# Designing an antibody Fv against a DUF3515 family protein

The starting design is an antibody Fv for which the model finds no reliable placement on its target, a DUF3515 family protein from Micrococcales. Every structure and effect described here is computed, not measured.

Target sequence: MSLAACGGSPSRVKVTTAKYAGLPACARAAAHWPSTVSNQTSRKTSVKSPTVKAWGDPPIIARCGVTAPGPNPNCITVNGVDWVVNPLSDGNEMVTFGRSPAIEVLAPKKYSAELLPAFTAAAKAIPQGPHHCT

Starting design: VH: QVQLQQSGAELSKPGASVKMSCKASGYSNIVSLFHWIKQRPGQGLEWIGYIFPLLLYKEYNQNFKDKATLTADKSSSTAYMELSSLTSEDSAVYYCARKRRAIFYWGQGTTLTVSS VL: DIQLTQSPSSLAVSAGDNVTMSCKSSQSLVYSRDGRYNLAWYQQKPGQSPKLLIYWGSTRASGVPDRFTGSGSGTDFTLTISRVQVEDLAIYYCHQVRGLSTFGGGTKLEIK

Predicted structure:
């Protein structure tokens, strides 16, 4: 067995639960987390909450329970779910728009295929409010 | 305000490919959807698809998925459309547009002529 | 996909007439707020890019004369032009932006 496989440091993704993770809407959303995202399989995180899930290496991280974002021109609709997308130095932040509480997805820049569509069911478990991407 | 500058007119032969561009200016760090629309002479507006450059997320009109390829360069705020296997039916004005608040803001159009 | 059907395909009127054209959607275009719909109307004069007239179903864009009126709800939308003027010669398109974008087939307005 290679030392890389045995010496793979803790594969747990360091993460915290979101402020509103305790709301019932997040339990419903978490029941719909996808098994794969961008052809990546799930991996363990540093918390035991079902409202946080991670995939791949480097990891894609989803959290339910963040504050919904305000209006933003970088707003995109994917399968009837609106997302505000913000670039970060090491990836992208995608947060559902018009649903409260919101789902946050953090993804390294290399992931684009099969990313946001994978979260449609989880996002739709949180009711749509009056505001949409425009 | 975002302004869109499209590449110049193209004259092409049947069977060839052509790549046209749409450059956004006025918002250095704002990236939104680039839509592409076809209009043949005397015909209506036909939506081709869009690309979201930040995620390279694309959607196509089913009728164009084998004709058009959408790409983008985030660093230059430029979207591209390549049309393949050209026929006379591809002769049209091609618009790019950016969507903002349910409104399209249109480029000036690129005229493609495919001559036999 | 959401289909938009415009009618009539063309009409010819005299200056000063009132005209009405229709756009019907295969699916509801309700924006989640009352009174707003994901439907716009564009005017395209010969040789020009389309120009926005109406958005949200009934909100007039800046600089558009008040003789242009958008109305309707749900799946049925209407553009009305009162006291048609010669410069209104154009093709009028409805446009929906809920999900994948689609355009109606257009209504050509001619002045006799």
């Amino acid at each position: 067995m290679s030392l890389a496989a045995c010496g793979g440091s803790p594969s747990r993704v360091k993460v915290t639960t979101a402020k509103y993770a305790g709301l019932p809407a997040c339990a419903r959303a978490a029941a719909h987390w996808p098994s794969t995202v961008s052809n990546q399989t799930s991996r363990k995180t540093s918390v035991k909450s079902p409202t946080v899930k991670a995939w791949g290496d480097p990891p894609i991280i989803a959290r339910c329970g963040v504050t919904a974002p305000g209006p933003n021109p970088n707003c995109i609709t994917v399968n009837g779910v609106d997302w505000v997308v913000n670039p970060l130095s090491d990836g992208n932040e995608m947060v559902t728009f018009g649903r409260s509480p919101a789902i946050e997805v953090l993804a390294p820049k290399k992931y684009s295929a099969e990313l946001l569509p994978a979260f449609t069911a989880a996002a739709k478990a949180i009711p749509q409010g009056p505001h949409h991407c425009t | 305000q975002v302004q869109l500058q499209q590449s110049g007119a193209e004259l092409s032969k049947p069977g060839a490919s052509v790549k046209m561009s749409c450059k956004a200016s006025g918002y250095s760090n704002i990236v939104s959807l680039f839509h592409w629309i076809k209009q043949r002479p005397g015909q209506g507006l036909e939506w081709i698809g869009y690309i979201f450059p930040l995620l390279l997320y694309k959607e196509y009109n089913q009728n164009f998925k084998d004709k058009a390829t959408l790409t983008a360069d985030k660093s230059s705020s430029t979207a591209y459309m390549e049309l393949s296997s050209l026929t006379s039916e591809d002769s049209a004005v091609y618009y790019c547009a950016r969507k903002r608040r349910a409104i399209f803001y249109w480029g000036q159009g690129t005229t493609l002529t495919v001559s036999s | 996909d959401i289909q938009l059907t415009q009618s009539p395909s063309s009409l010819a009127v005299s200056a000063g007439d009132n005209v009405t054209m229709s756009c019907k959607s295969s699916q509801s275009l309700v924006y989640s707020r009352d009174g707003r719909y994901n439907l716009a109307w564009y005017q395209q004069k010969p040789g020009q890019s389309p120009k926005l007239l109406i958005y949200w179903g009934s909100t007039r864009a800046s600089g558009v004369p008040d003789r242009f009126t958008g109305s309707g709800s749900g799946t049925d939308f209407t553009l009305t032009i009162s006291r048609v003027q010669v410069e209104d010669l154009a093709i009028y398109y409805c446009h929906q932006v809920r999900g994948l974008s689609t355009f109606g087939g257009g209504t050509k307005l001619e002045i006799k």

HC and LC mark the binder's heavy and light chains. Residues are numbered sequentially along each chain, not by an antibody convention.

## CDR-L2 and the CDR-H1/H2 face

Trial 1 makes LC W56S in CDR-L2, and the model expects binding to stay about level. The small serine makes no lasting contact with the target, and the uncertain starting pose leaves the tryptophan's role unknown. The mutation is not kept.

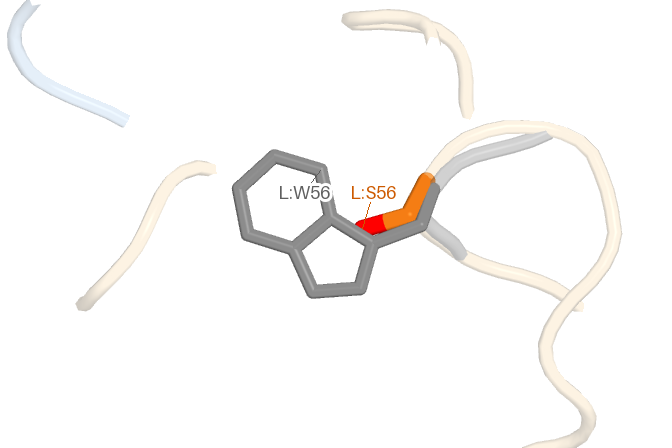
LC W56S, with the old binder laid onto the new pose and no target residue near enough to draw; close-ups show old side chains in gray, new ones in orange and target residues in blue. Each close-up shows one of several predicted models, with close polar atoms joined by dashes; some don't hold up in repeat predictions, and the text doesn't count them.

Once trial 2 introduces HC L33Q and LC A61H, the binder is predicted to hold the target more tightly. In CDR-H1, HC Gln33 hydrogen-bonds to the backbone of target Cys75 and rests against target Ile76, while LC His61 has no consistent partner. An amide can pair with exposed backbone as leucine's side chain cannot, which offers a plausible explanation, but neither mutation is tested alone. Both are carried forward.

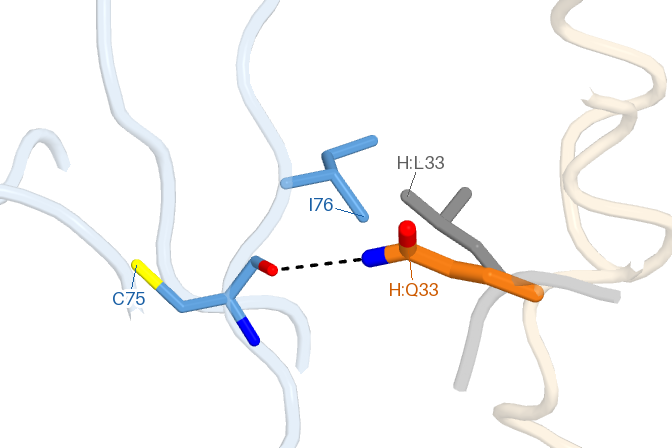
HC L33Q with target Cys75 and Ile76.

Trial 3 pairs HC L55N with LC Y31N, and the prediction is far worse than for the best design so far. Beforehand, HC Leu55 in CDR-H2 lies against target Val85, Met94 and Leu116. LC Tyr31 in CDR-L1 leans on target Thr134 and hydrogen-bonds through its backbone to target His131. The variant cannot be placed reliably. Asparagine is probably too polar for the first site and too small for the second, though either change could be responsible. Both are dropped.

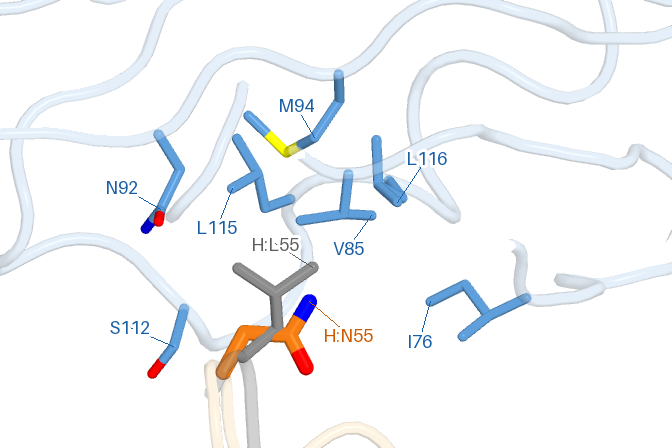
HC L55N laid onto the earlier design's pose, among target residues including Val85, Met94 and Leu116.

With HC V31L and LC D34E applied in trial 4, predicted binding is enhanced. HC Leu31 meets target Asn74 and Pro87 as the valine did, and LC residue 34 has no lasting contact in either form. Nearby, HC Leu56 gains contact with target Ser112, while HC Leu55 loses target Val85. The longer leucine may fill its site better, although its share is not isolated. Both mutations are kept.

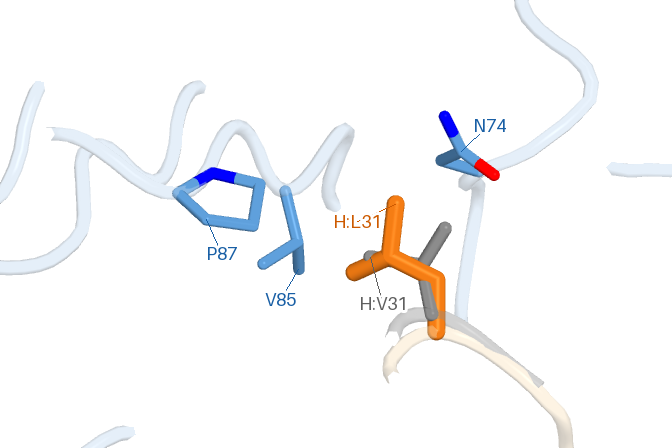
HC V31L with target Asn74, Val85 and Pro87.

## CDR-L1 and CDR-H3

For LC R36K in trial 5, the model expects binding to hold. The swap preserves a positive charge in CDR-L1, and neither side chain settles against the target. LC Arg36 stays.

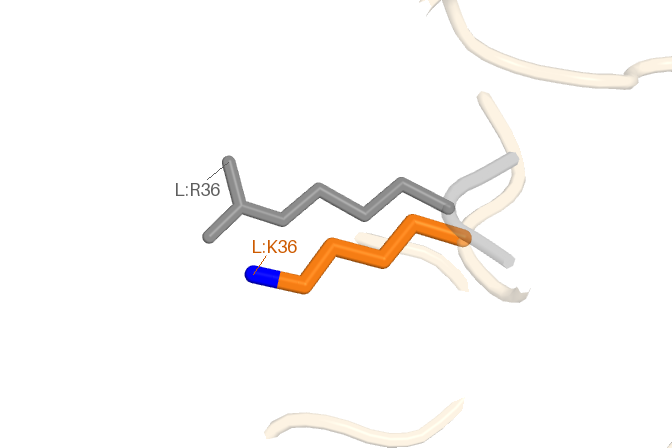
LC R36K, with no target residue close enough to show.

Once trial 6 places HC R101G in CDR-H3, the modelled binding is tighter. The arginine lay against target Pro73, whereas the glycine only grazes target Pro73 and Thr134, so these contacts do not explain the gain. Removing a bulky, charged side chain may let the loop settle more comfortably. The mutation is carried forward.

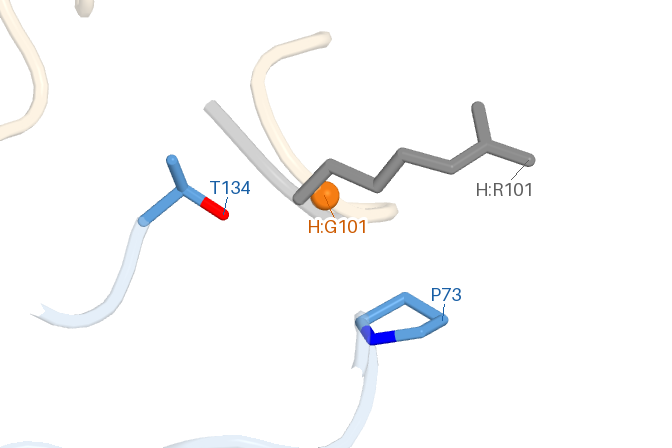
HC R101G with target Pro73 and Thr134.

Trial 7 combines HC S32Q and LC R33G, and is predicted to be roughly equivalent to the best design so far. HC residue 32 has no regular partner before or after, and LC Arg33 gives up only a glancing contact with target His131. The pair is not adopted.

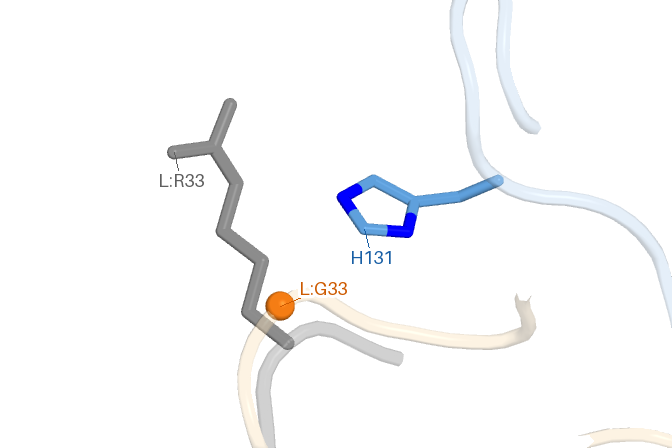
LC R33G with target His131.

With HC S32Q, R100Y and I103V applied in trial 8, binding is expected to improve. HC Arg100 had no lasting contact, but HC Tyr100 lies against target Pro73, and aromatic rings generally pair well with proline. HC residues 32 and 103 remain unengaged. Elsewhere, HC Tyr50 and Tyr57 gain contact with target Ile76, and HC Lys99 gains a hydrogen bond to the backbone of target Cys75. This suggests a better fit across the heavy chain, though no single mutation can be credited. All three are kept.

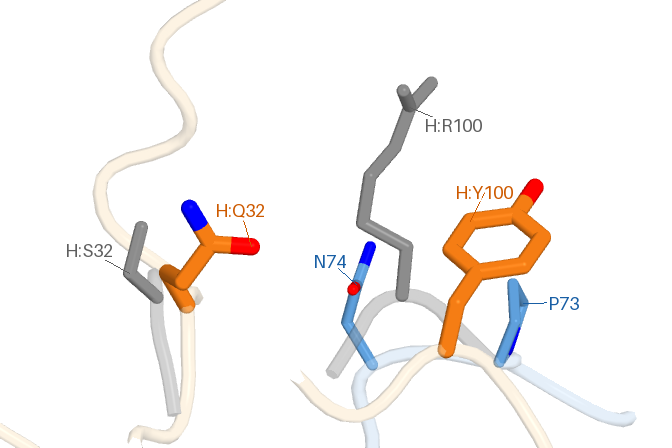
HC R100Y and S32Q with target Pro73 and Asn74.

## CDR-L1 at the target's tail, and CDR-H2

For LC R33G and N38I in trial 9, the model expects binding to fall. LC Arg33 by now rests on target His131, a contact glycine loses. LC Asn38 hydrogen-bonds to the backbone of Thr134, the last residue of the target sequence; isoleucine still touches that residue but has no polar group for the bond. HC Leu56, Tyr57 and Lys99 also lose contacts. Neither mutation is kept.

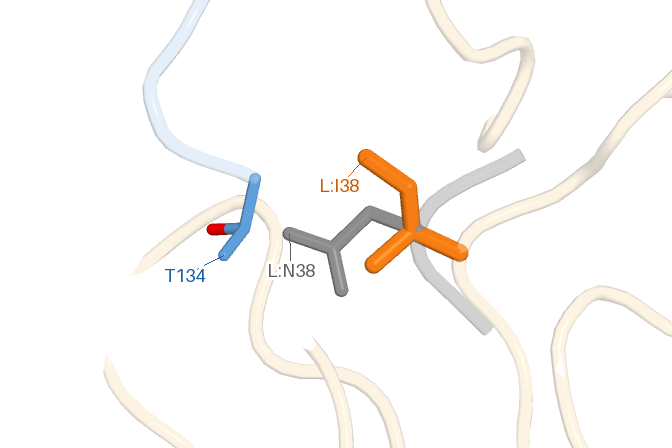
LC N38I with target Thr134.

Once trial 10 brings HC L54Q and L56V into CDR-H2, the binder is predicted to bind far more loosely. HC Leu54 only skims target Val85, Pro87, Asn92 and Ser112, whereas glutamine hydrogen-bonds to that asparagine. HC Val56 retains the contact with target Ser112. However, HC Tyr50 and Tyr57 leave target Ile76, which HC Gln33 picks up, and HC Lys99 loses its bond to target Cys75. The new hydrogen bond seems to come at the expense of the wider fit, and both leucines stay.

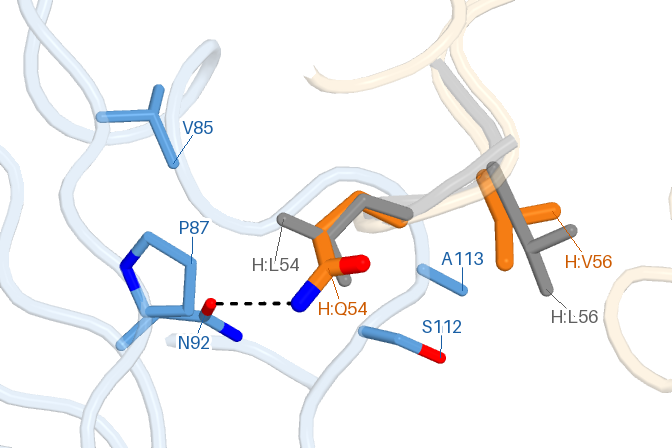
HC L54Q and L56V with target Val85, Pro87, Asn92, Ser112 and Ala113.

Trial 11 tests LC R33G alone, and the prediction about matches the best design so far. Contact with target His131 becomes marginal, so the arginine appears dispensable. That points to LC N38I as the likely liability in trial 9. LC R33G is not carried forward.

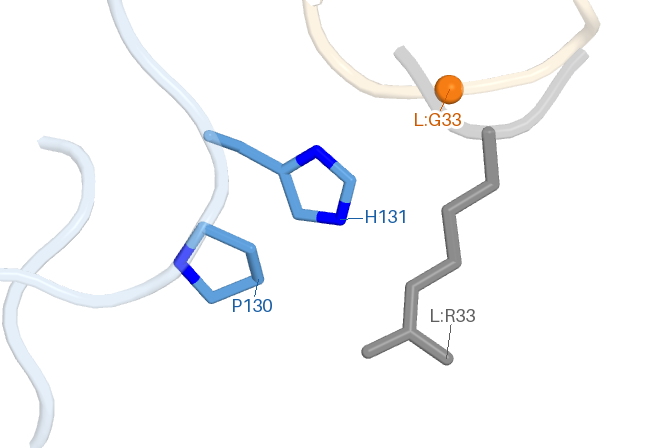
LC R33G with target Pro130 and His131.

## CDR-L3 and the surrounding loops

With HC L31H and LC R98L applied in trial 12, predicted binding is greatly reduced. HC Leu31 had covered target Asn74, Val85 and Pro87, and LC Arg98 in CDR-L3 had lain along target His132. The variant has no dependable pose. The more polar histidine may suit the largely nonpolar patch poorly, but its effect cannot be separated from the loss of the arginine. Both mutations are discarded.

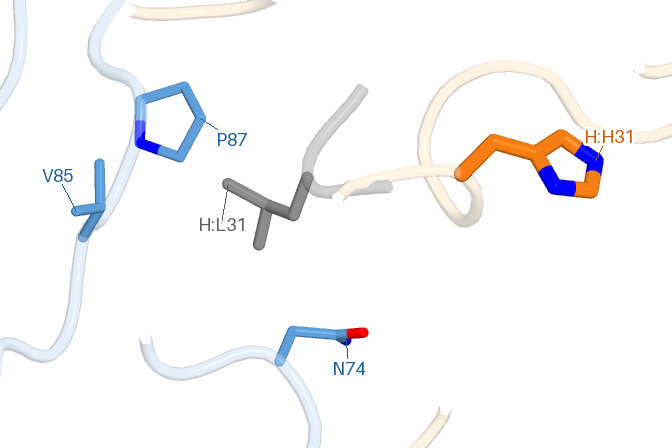
HC L31H laid onto the earlier design's pose, with target Asn74, Val85 and Pro87.

For LC R33G, N38I and V97A in trial 13, the model expects binding to fall steeply. LC residues 38 and 97 both lose their hydrogen bonds to target Thr134, and LC Gly33 leaves target His131. LC Tyr31 shifts from target Cys133 to His132, and HC Tyr50 and Lys99 lose contacts. A new backbone bond between HC Ala102 and target Thr134 apparently does not compensate. Only LC V97A distinguishes this variant from trial 9, so it probably deepens the loss. None of the three is kept.

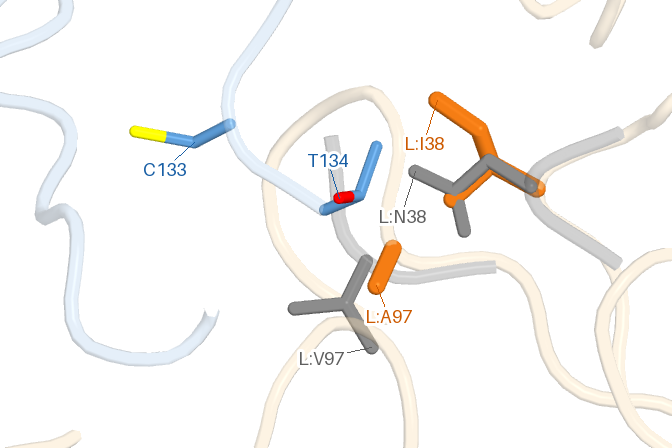
LC N38I and V97A with target Cys133 and Thr134.

Once trial 14 combines HC F34M with LC R36K and V97A, modelled binding is much looser. The first two positions have no lasting target contact in either form, while LC Ala97 only brushes target Thr134. The lost hydrogen bond came from the backbone of LC Val97, so its branched side chain may hold the loop in position. HC Gln33 again replaces HC Tyr50 and Tyr57 on target Ile76, and HC Lys99 loses target Cys75. The variant is set aside.

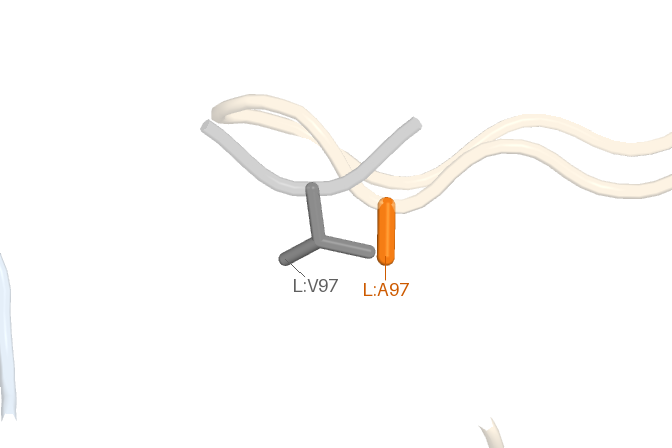
LC V97A, with no target residue near enough to draw.

Trial 15 makes HC E59S, HC A102Y and LC G99Q, and is predicted to be worse than the best design so far. HC residue 59 and LC residue 99 lose faint contacts with target Asn79 and Thr77, respectively, while HC Tyr102 just reaches target Thr134. The clearer losses are indirect: HC Tyr57, HC Lys99 and LC Tyr31 part from target Ile76, Cys75 and Cys133, respectively. Added bulk in the two CDR3 loops may disturb the fit. The mutations are dropped.

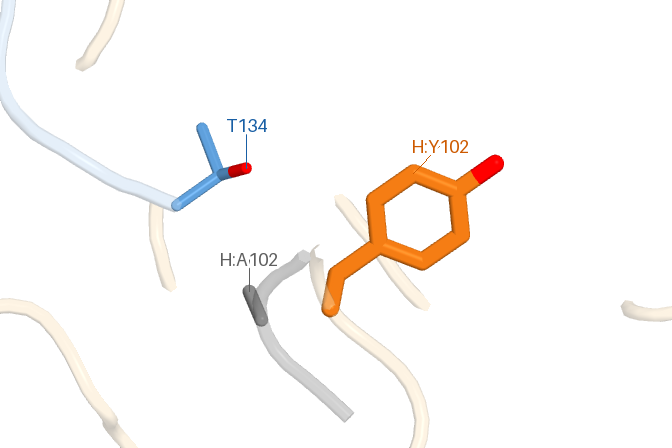
HC A102Y with target Thr134.

With LC V30L, R33S and V97S applied in trial 16, binding is expected to weaken sharply. LC Leu30 grazes target Pro130 and His132 as valine did, and LC Ser33 keeps only a trace of the contact with target His131. LC residues 97 and 38 lose their hydrogen bonds to target Thr134, while HC Lys99 and Gly101 lose theirs to the backbone of target Cys75 and Pro73. A smaller side chain at LC position 97 is again a suspect, though it is not isolated here. The variant is not kept.

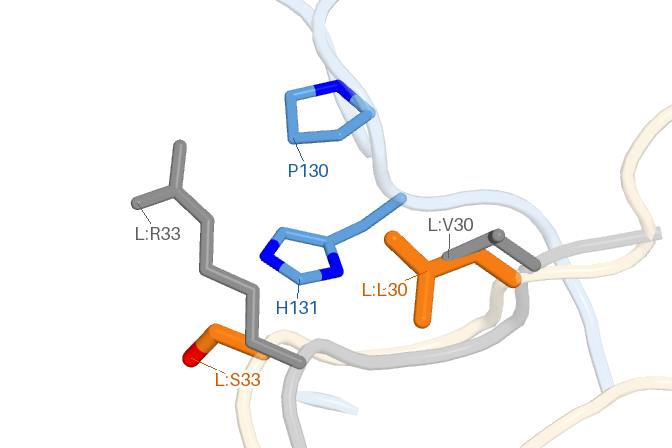
LC R33S and V30L with target Pro130 and His131.

## The whole interface

The best design overall comes from trial 8 and carries HC V31L, S32Q, L33Q, R100Y, R101G and I103V, plus LC A61H. It is predicted to bind far better than the start, with a confidently modelled interface.

Final design: VH: QVQLQQSGAELSKPGASVKMSCKASGYSNILQQFHWIKQRPGQGLEWIGYIFPLLLYKEYNQNFKDKATLTADKSSSTAYMELSSLTSEDSAVYYCARKYGAVFYWGQGTTLTVSS VL: DIQLTQSPSSLAVSAGDNVTMSCKSSQSLVYSREGRYNLAWYQQKPGQSPKLLIYWGSTRHSGVPDRFTGSGSGTDFTLTISRVQVEDLAIYYCHQVRGLSTFGGGTKLEIK

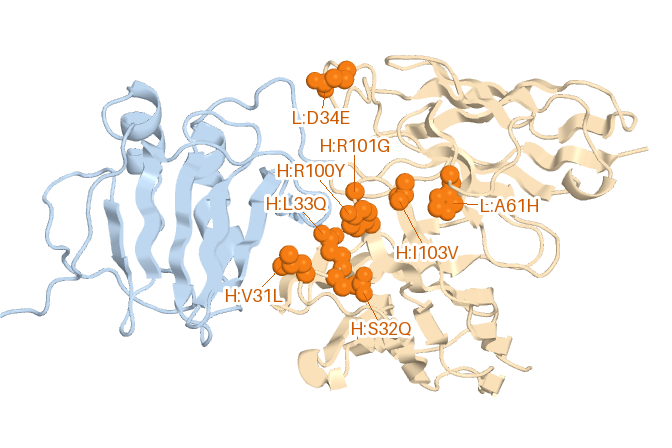
The final complex, with the target in pale blue, the binder in pale orange and side chains that differ from the start as orange spheres.

The predictions favor a heavy chain that covers the target's nonpolar surface with aliphatic and aromatic side chains. HC Ile30 and Leu31 sit on target Pro87, HC Leu55 on target Met94 and Leu116, and HC Tyr50, Phe52 and Tyr57 around target Ile76. At target Pro73, they favor an aromatic HC Tyr100 beside a minimal HC Gly101, which bonds backbone to backbone.

Polar side chains are favored where they meet exposed target backbone: HC Gln33 and Lys99 at target Cys75, and LC Asn38 at target Thr134. LC Tyr31, Val97 and Arg98 also hold the target's tail, while LC Arg33 appears replaceable.

The predictions argue against a nonpolar LC residue 38 or a smaller LC residue 97. Polar replacements for HC Leu31, Leu54 or Leu55, and extra bulk at HC Ala102 or LC Gly99, also look unfavorable, though each is tested only alongside other mutations. They favor preserving the contacts around target Cys75, Ile76 and Thr134 over adding a new one that disturbs them.